Designing a minibinder against a short-chain dehydrogenase

The target is a short-chain dehydrogenase from Spirochaetes bacterium RBG_13_68_11.

Target sequence: MNIREPVERMSVKDLDTMLAVNLKGPFLGIKHVLPLLRESGGGLIINMSSVCGLVGHRFTPEAYTMVKGGLTLLTRSVAVRYAKENIRCNAVHPSTVETALVREVLKDPERRAERLGEVPLGRLATVDDVAAACVYLASDEAAFLNGISLPVDGGLTAG

Starting binder sequence: MKIREELKKAGFRVFSADDDDDDDSEILRAILKRLKSSKRSFSPPVVIISSSSSSGKPKLVSFSK

Backbone model:
Amino acid sequence: MNIREPVERMSVKDLDTMLAVNLKGPFLGIKHVLPLLRESGGGLIINMSSVCGLVGHRFTPEAYTMVKGGLTLLTRSVAVRYAKENIRCNAVHPSTVETALVREVLKDPERRAERLGEVPLGRLATVDDVAAACVYLASDEAAFLNGISLPVDGGLTAG
Amino acid sequence: MKIREELKKAGFRVFSADDDDDDDSEILRAILKRLKSSKRSFSPPVVIISSSSSSGKPKLVSFSK
């Protein structure tokens, strides 16, 4: 959930909503999943974050960056603490993904061109781009990847 | 594996292919589709955590093949 107000104008109510949905929710998810993974002899957690959890962006609300950045280090903290129990924790950080909602919001050609201009590969990510990354991280081929922040962003965060 | 059932008992929304079509549902549905058809080797359980639920509860994808 991204309530698009800069820090100076964001209401406390809207900030509380963004904290609850984007940060507390995943925290509670991890809290409840950990004992279940332990009972299974280990497992993997993948957190859905954003490129906004890796870099600051001039027109991204600071609250959104804050909660997605929180997921970045939460992922690392869980990865380190629970590794001895055969539990891994990684995050994926997509750029703007072309969903039905995003297609509607980006019908304005100027808004679409702005988003495309930030991606070195020159297109928005697809849902399948993100899914492919998640499936790789879930596979045994990724078994030595723990605590990582995987961008799925066409090079956006590389520059 | 009973992780899906235990998560449901704890009050989490465990995503299925029949869920609504918001942004995170499209991504989670694509993940499930690829997991089901993948030739890769997996060592379940795997849990994917997303924060887009309007109910304030995270959406979870649990994978067991």

Every structure and outcome described here is a computed prediction, and no binding has been measured.

1. With F12→Y + P44→I in the binder, predicted affinity is essentially unchanged. Loop residue F12 lies against target L28, G29 and H32; tyrosine stays in that patch and adds hydrogen bonds to H32 and the L28 backbone. Binder P44 has no steady partner, whereas isoleucine reaches target G43. The added contacts bring no net benefit, so the starting design remains the template, the best design so far and the basis for the next round.

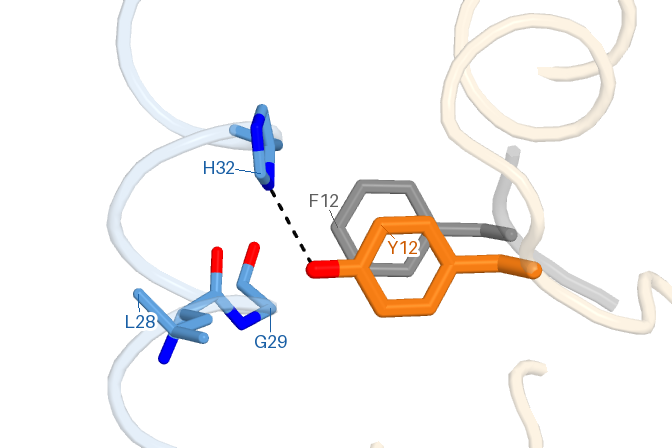
F12→Y beside target L28, G29 and H32, with the old side chain gray, the new one orange and target residues blue. Each close-up shows one of several predicted models, with close polar atoms joined by dashes; some don't hold up in repeat predictions, and the text doesn't count them.

2. Predicted binding is stronger with I27→L + P44→I. On the binder's second helix, leucine keeps the hydrophobic contacts with target V127 and V130 but gives up V97. Binder I44 again meets target G43, while binder P45 gains target G42 and binder L7 gains target H32. Since P44→I also appears in the neutral first round, leucine's shape may be the difference, although neither replacement is tested alone. Both enter the template.

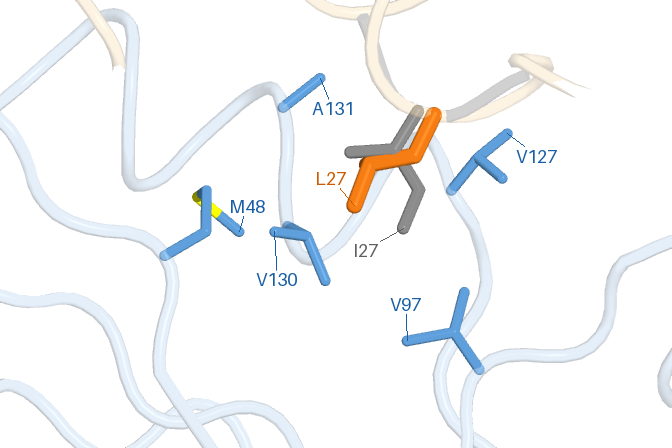
I27→L among target M48, V97, V127, V130 and A131.

3. E6→M + R34→Y makes computed binding go down. Methionine rests on target L36, as the glutamate of the first helix does. On the second helix, tyrosine retains arginine's contacts with target A131, A132 and V135 and adds D128. These contacts do not explain the decline, though both replacements remove a charge that may be well suited to a partly exposed helix. The template is kept.

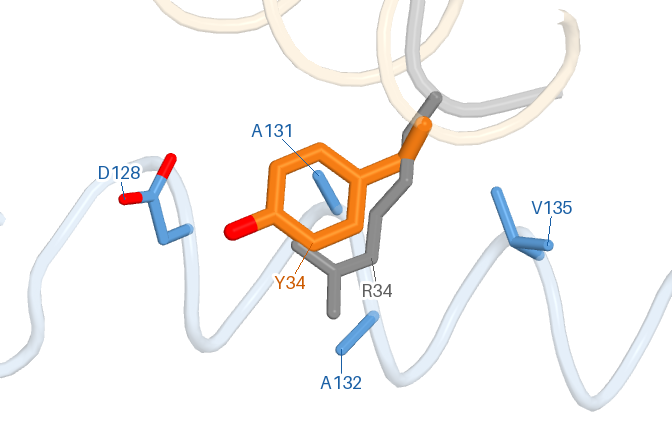
R34→Y next to target D128, A131, A132 and V135.

4. The modelled interface deteriorates sharply with R40→W + P45→T + S51→H. Tryptophan cannot form the salt bridge from binder R40 to target E141. Binder P45, just before the first strand, sits against target L37, G42 and G43 and shares a backbone hydrogen bond with L44; threonine loses that arrangement and lies against target L44, I46 and A138. Histidine forfeits the hydrogen bond from binder S51 to target N22. A displaced loop is a plausible cause, but the blame cannot be divided, and nothing is retained.

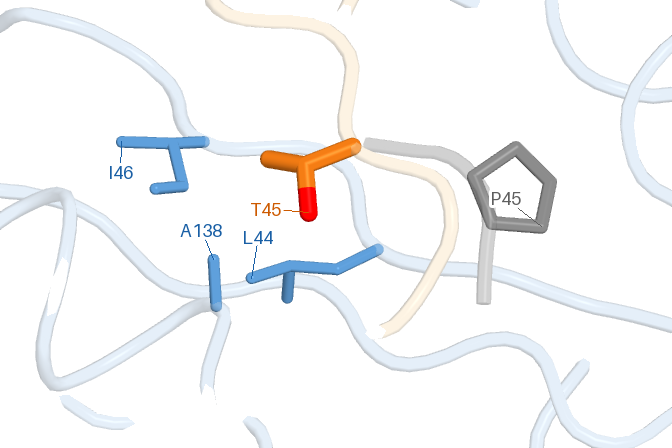
P45→T near target L44, I46 and A138, with the old binder overlaid on the new pose.

5. F12→Y + R34→W leaves predicted binding about where it is. Tyrosine hydrogen-bonds to target H32 and the backbones of L28 and G29. Tryptophan covers the same stretch of target helix as arginine, A131, A132 and V135, and adds a hydrogen bond to D128. New hydrogen bonds often merely replace those made with water, which may be why they add so little here. The template stands.

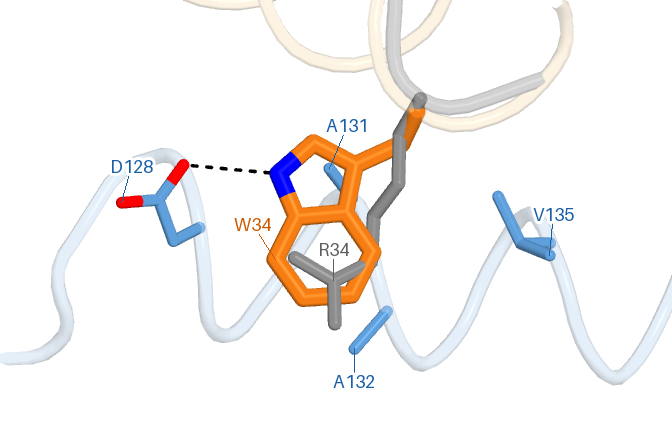
R34→W alongside target D128, A131, A132 and V135.

6. Predicted affinity decreases with L7→M + P45→I. Methionine touches the same target residues as leucine: H32, V33 and L36. Isoleucine behaves like the threonine of round 4, moving onto target L44, I46 and A138 and losing the backbone bond to L44. Binder S41 also loses its backbone bond to target D140. Proline's ring restricts the main chain, and that restraint may position this loop in a way hydrophobic bulk cannot. Both replacements are dropped.

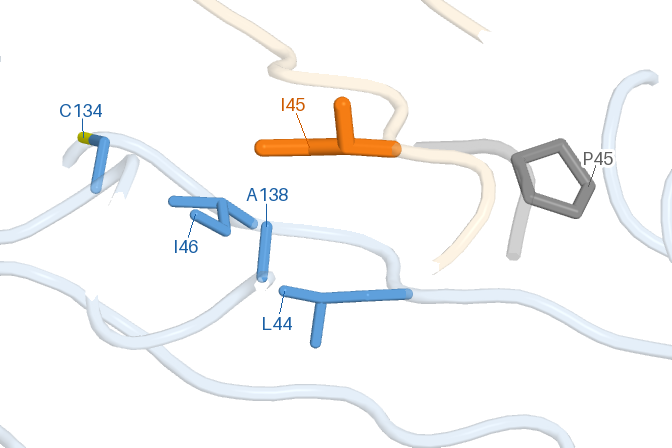
P45→I with target L44, I46, C134 and A138, the old binder superimposed on the new pose.

7. With S54→K + S62→V, computed binding goes up. Loop residue S54 only grazes target M1 and V21, and lysine grazes M1 alone. Position 62, on the binder's second strand, has no lasting target contact before or after, and binder S51 actually loses its hold on target V21 and N22. The contacts therefore do not account for the gain. Valine favors strands and might steady the binder's own fold. Both replacements are carried forward.

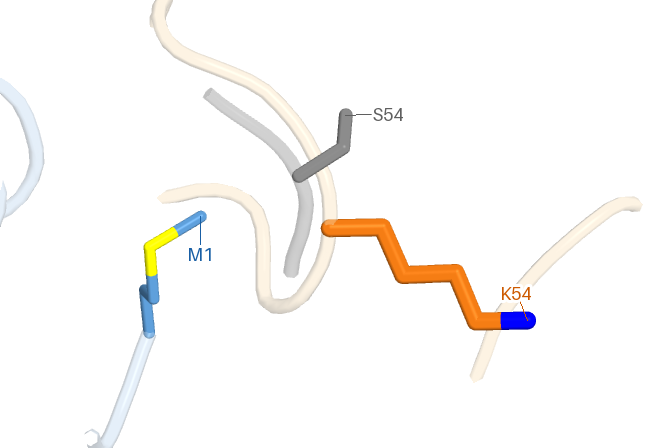
S54→K in the vicinity of target M1.

8. S38→L + S55→Y + P58→H makes predicted binding much weaker. Among these loop replacements, leucine settles onto target V135, tyrosine finds no stable partner, and histidine keeps proline's contact with target G25 while bonding to the V21 backbone. Elsewhere, binder R40 leaves target S139, and binder S41 loses packing and a hydrogen bond with target D140. Altered loop conformations may outweigh the local gains. The template does not change.

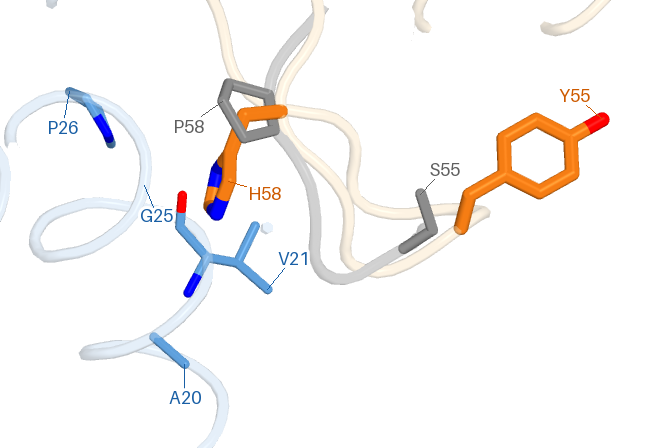
P58→H and S55→Y with target A20, V21, G25 and P26.

9. The modelled interface improves with D23→E + S51→T + K59→N. Threonine, with its extra methyl group, nestles against target V21 and N22, which serine only brushes in the template. Glutamate gives up aspartate's hydrogen bond to target T99 and scarcely reaches L101, while position 59 has no steady target contact in either form. Binder K2 also gains a salt bridge to target E39. Closer packing at 51 is a reasonable but unisolated explanation, and all three replacements join the template.

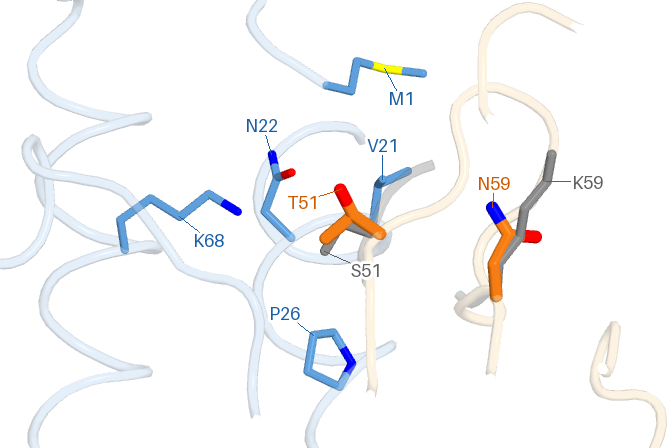
S51→T and K59→N with target M1, V21, N22, P26 and K68.

10. For I3→K + V47→M, predicted affinity decreases steeply. Lysine stays on target L36 and forms a salt bridge with E39, but binder K2 loses its own. On the first strand, methionine preserves valine's backbone bonds to target L44 and I46 and extends beyond V33 to L37. Meanwhile binder E6 and L7 lose target L36 and V33, respectively. The longer side chain at 47 may crowd the first helix, or the new charge may shift it. Neither replacement is kept.

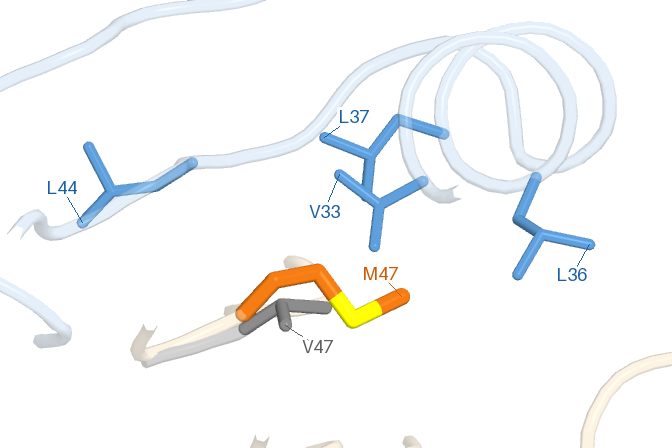
V47→M amid target V33, L36, L37 and L44.

11. Computed binding goes down with K2→N + F42→S + P45→V. Asparagine removes the salt bridge to target E39. Serine trades the phenyl ring's packing against target V135, A138 and S139 for a hydrogen bond to D140. Valine loses proline's backbone bond to target L44, and binder S41 and S43 lose hydrogen bonds to target D140. Any of these losses could contribute, and the template stays as it is.

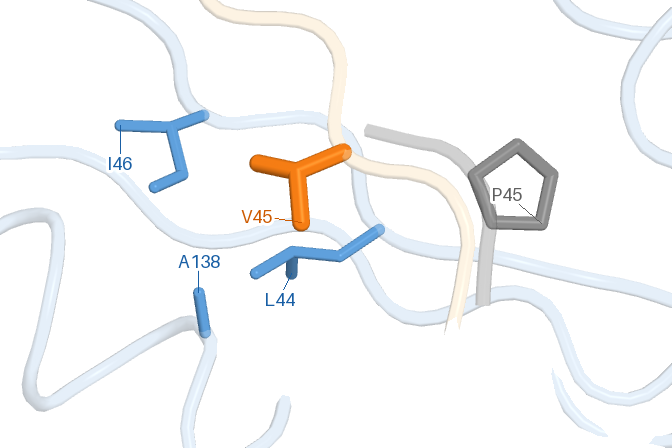
P45→V by target L44, I46 and A138, with the old binder placed over the new pose.

12. With E23→M + R40→N + P45→A, predicted binding is far weaker. Methionine loses a marginal contact with target L101, and asparagine keeps target S139 but neither Y136 nor the E141 salt bridge. Alanine moves onto target L44 and A138, while binder I44 takes over proline's contact with target L37 and its backbone bond to L44. This suggests that the segment slips by a residue. Binder I31, R34 and L35 also lose contacts at target C134 or V135. The variant is set aside.

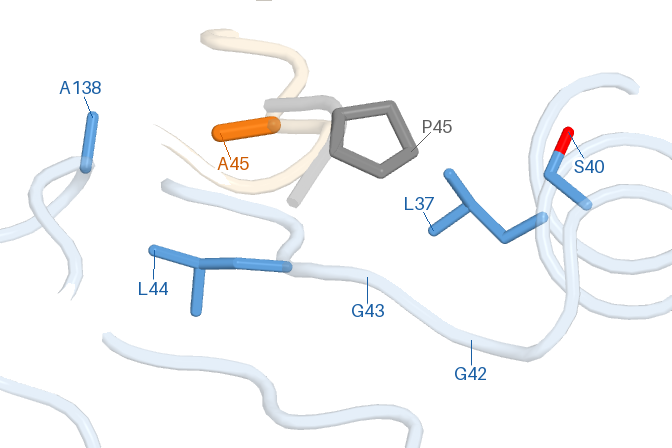
P45→A among target L37, S40, G42, G43, L44 and A138.

13. F12→Y + I48→V has no appreciable effect on computed binding. Tyrosine again hydrogen-bonds to target L28, G29 and H32. The shorter valine keeps target I46 but no longer reaches M48, which binder S50 also loses and binder L27 picks up. That repacking may compensate for a slightly smaller side chain on the strand. The template remains in place.

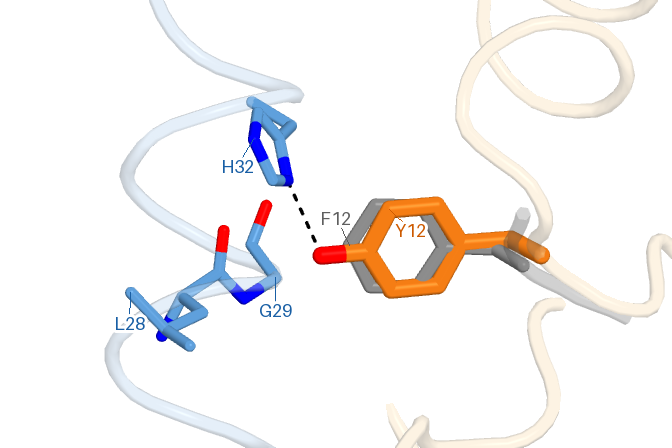
F12→Y facing target L28, G29 and H32.

14. Predicted affinity holds roughly level with R34→A + S41→R. Alanine largely abandons arginine's packing along target A131, A132 and V135. At 41, arginine preserves the backbone bond to target D140 and exchanges serine's side-chain hydrogen bond for a salt bridge. Either both side chains matter little, or a loss at one offsets a gain at the other. Neither replacement is adopted.

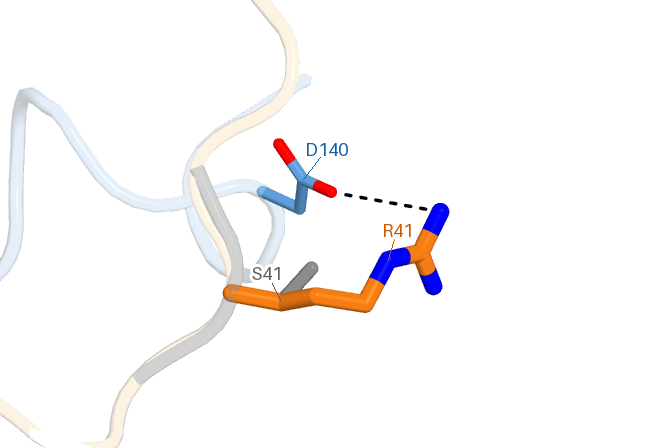
S41→R beside target D140.

15. With L27→F + A30→Y + I48→W, the modelled interface deteriorates greatly. Phenylalanine adds target M48 and C134 to leucine's V127 and V130, and tyrosine adds target D128 to alanine's V127. Tryptophan keeps target I46 but swaps M48 for C134 and A138. Binder E26 loses its hydrogen bond to the target A100 backbone. Three large rings in one region probably overfill it, a reminder that touching more residues need not mean fitting better. The template is retained.

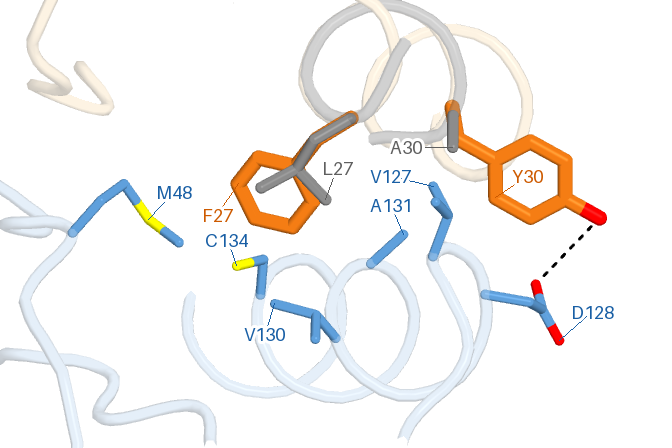
L27→F and A30→Y against target M48, V127, D128, V130, A131 and C134.

16. P45→V + T51→W sends computed binding down by a wide margin. This time valine keeps target L37 and the backbone bond to L44, though it loses G42 and G43. Tryptophan touches target V21 but not N22, and binder I48 loses target M48. Keeping the backbone bond at 45 is evidently not enough; the missing proline, the bulk at 51, or both may be responsible. The pair is discarded.

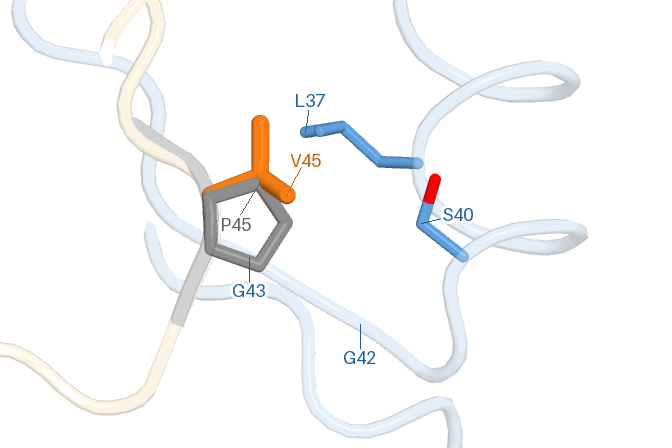
P45→V next to target L37, S40, G42 and G43.

17. Predicted binding is much weaker with F12→Y + V47→S. Serine maintains the backbone bonds to target L44 and I46 and still touches V33, but places a small polar group in a hydrophobic setting. Binder Y12 now has no steady hold on the patch that F12 covers, and binder K2, E6 and L7 lose target E39, L36 and V33, respectively. Because F12→Y appears in three neutral rounds, V47→S is the likelier cause, perhaps by removing support for the first helix. The template is unchanged.

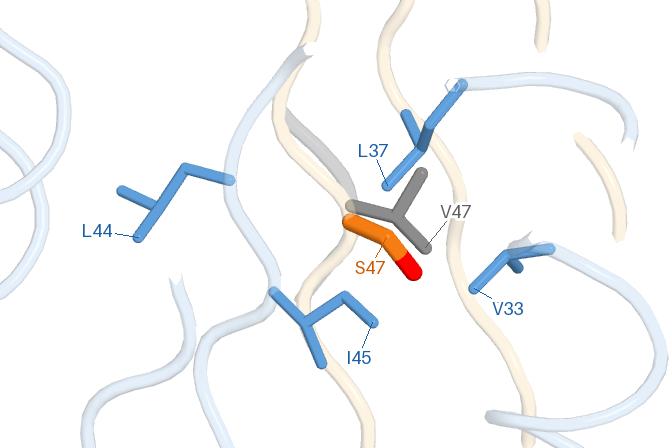
V47→S surrounded by target V33, L37, L44 and I45.

The best design overall is the template from round 9, carrying D23→E + I27→L + P44→I + S51→T + S54→K + K59→N + S62→V. Its predicted binding is far stronger than that of the starting design, and its interface is modelled with confidence.

Final binder sequence: MKIREELKKAGFRVFSADDDDDEDSELLRAILKRLKSSKRSFSIPVVIISTSSKSGKPNLVVFSK

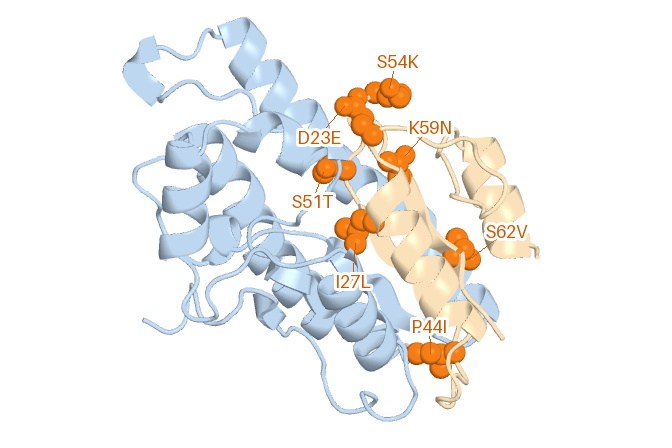
The final complex, with the target pale blue, the binder pale orange and side chains that differ from the start as orange spheres.

The predictions favor a binder that pairs its backbone, through P45, V47 and I49, with the target strand at L44, I46 and M48, and covers the flanking helices with well-fitted hydrophobic side chains. On one side, binder I3, L7 and an aromatic residue at 12 cover the target from L28 to L36. On the other, binder L27, A30, I31, L35 and F42 cover the target from V127 to S139, with binder R40, S41 and S43 making polar contacts to target D140 and E141.

The favored choices are proline at binder position 45, compact valine at 47, isoleucine or valine at 48, a small residue such as threonine at 51, and arginine at 40. Position 34 appears more tolerant. These preferences are inferred from combined replacements, and some gains involve positions with little target contact. The predictions argue against replacing P45, making position 47 longer or polar, crowding 27, 30 and 48 with aromatic rings together, or assuming that extra hydrogen bonds will raise computed affinity.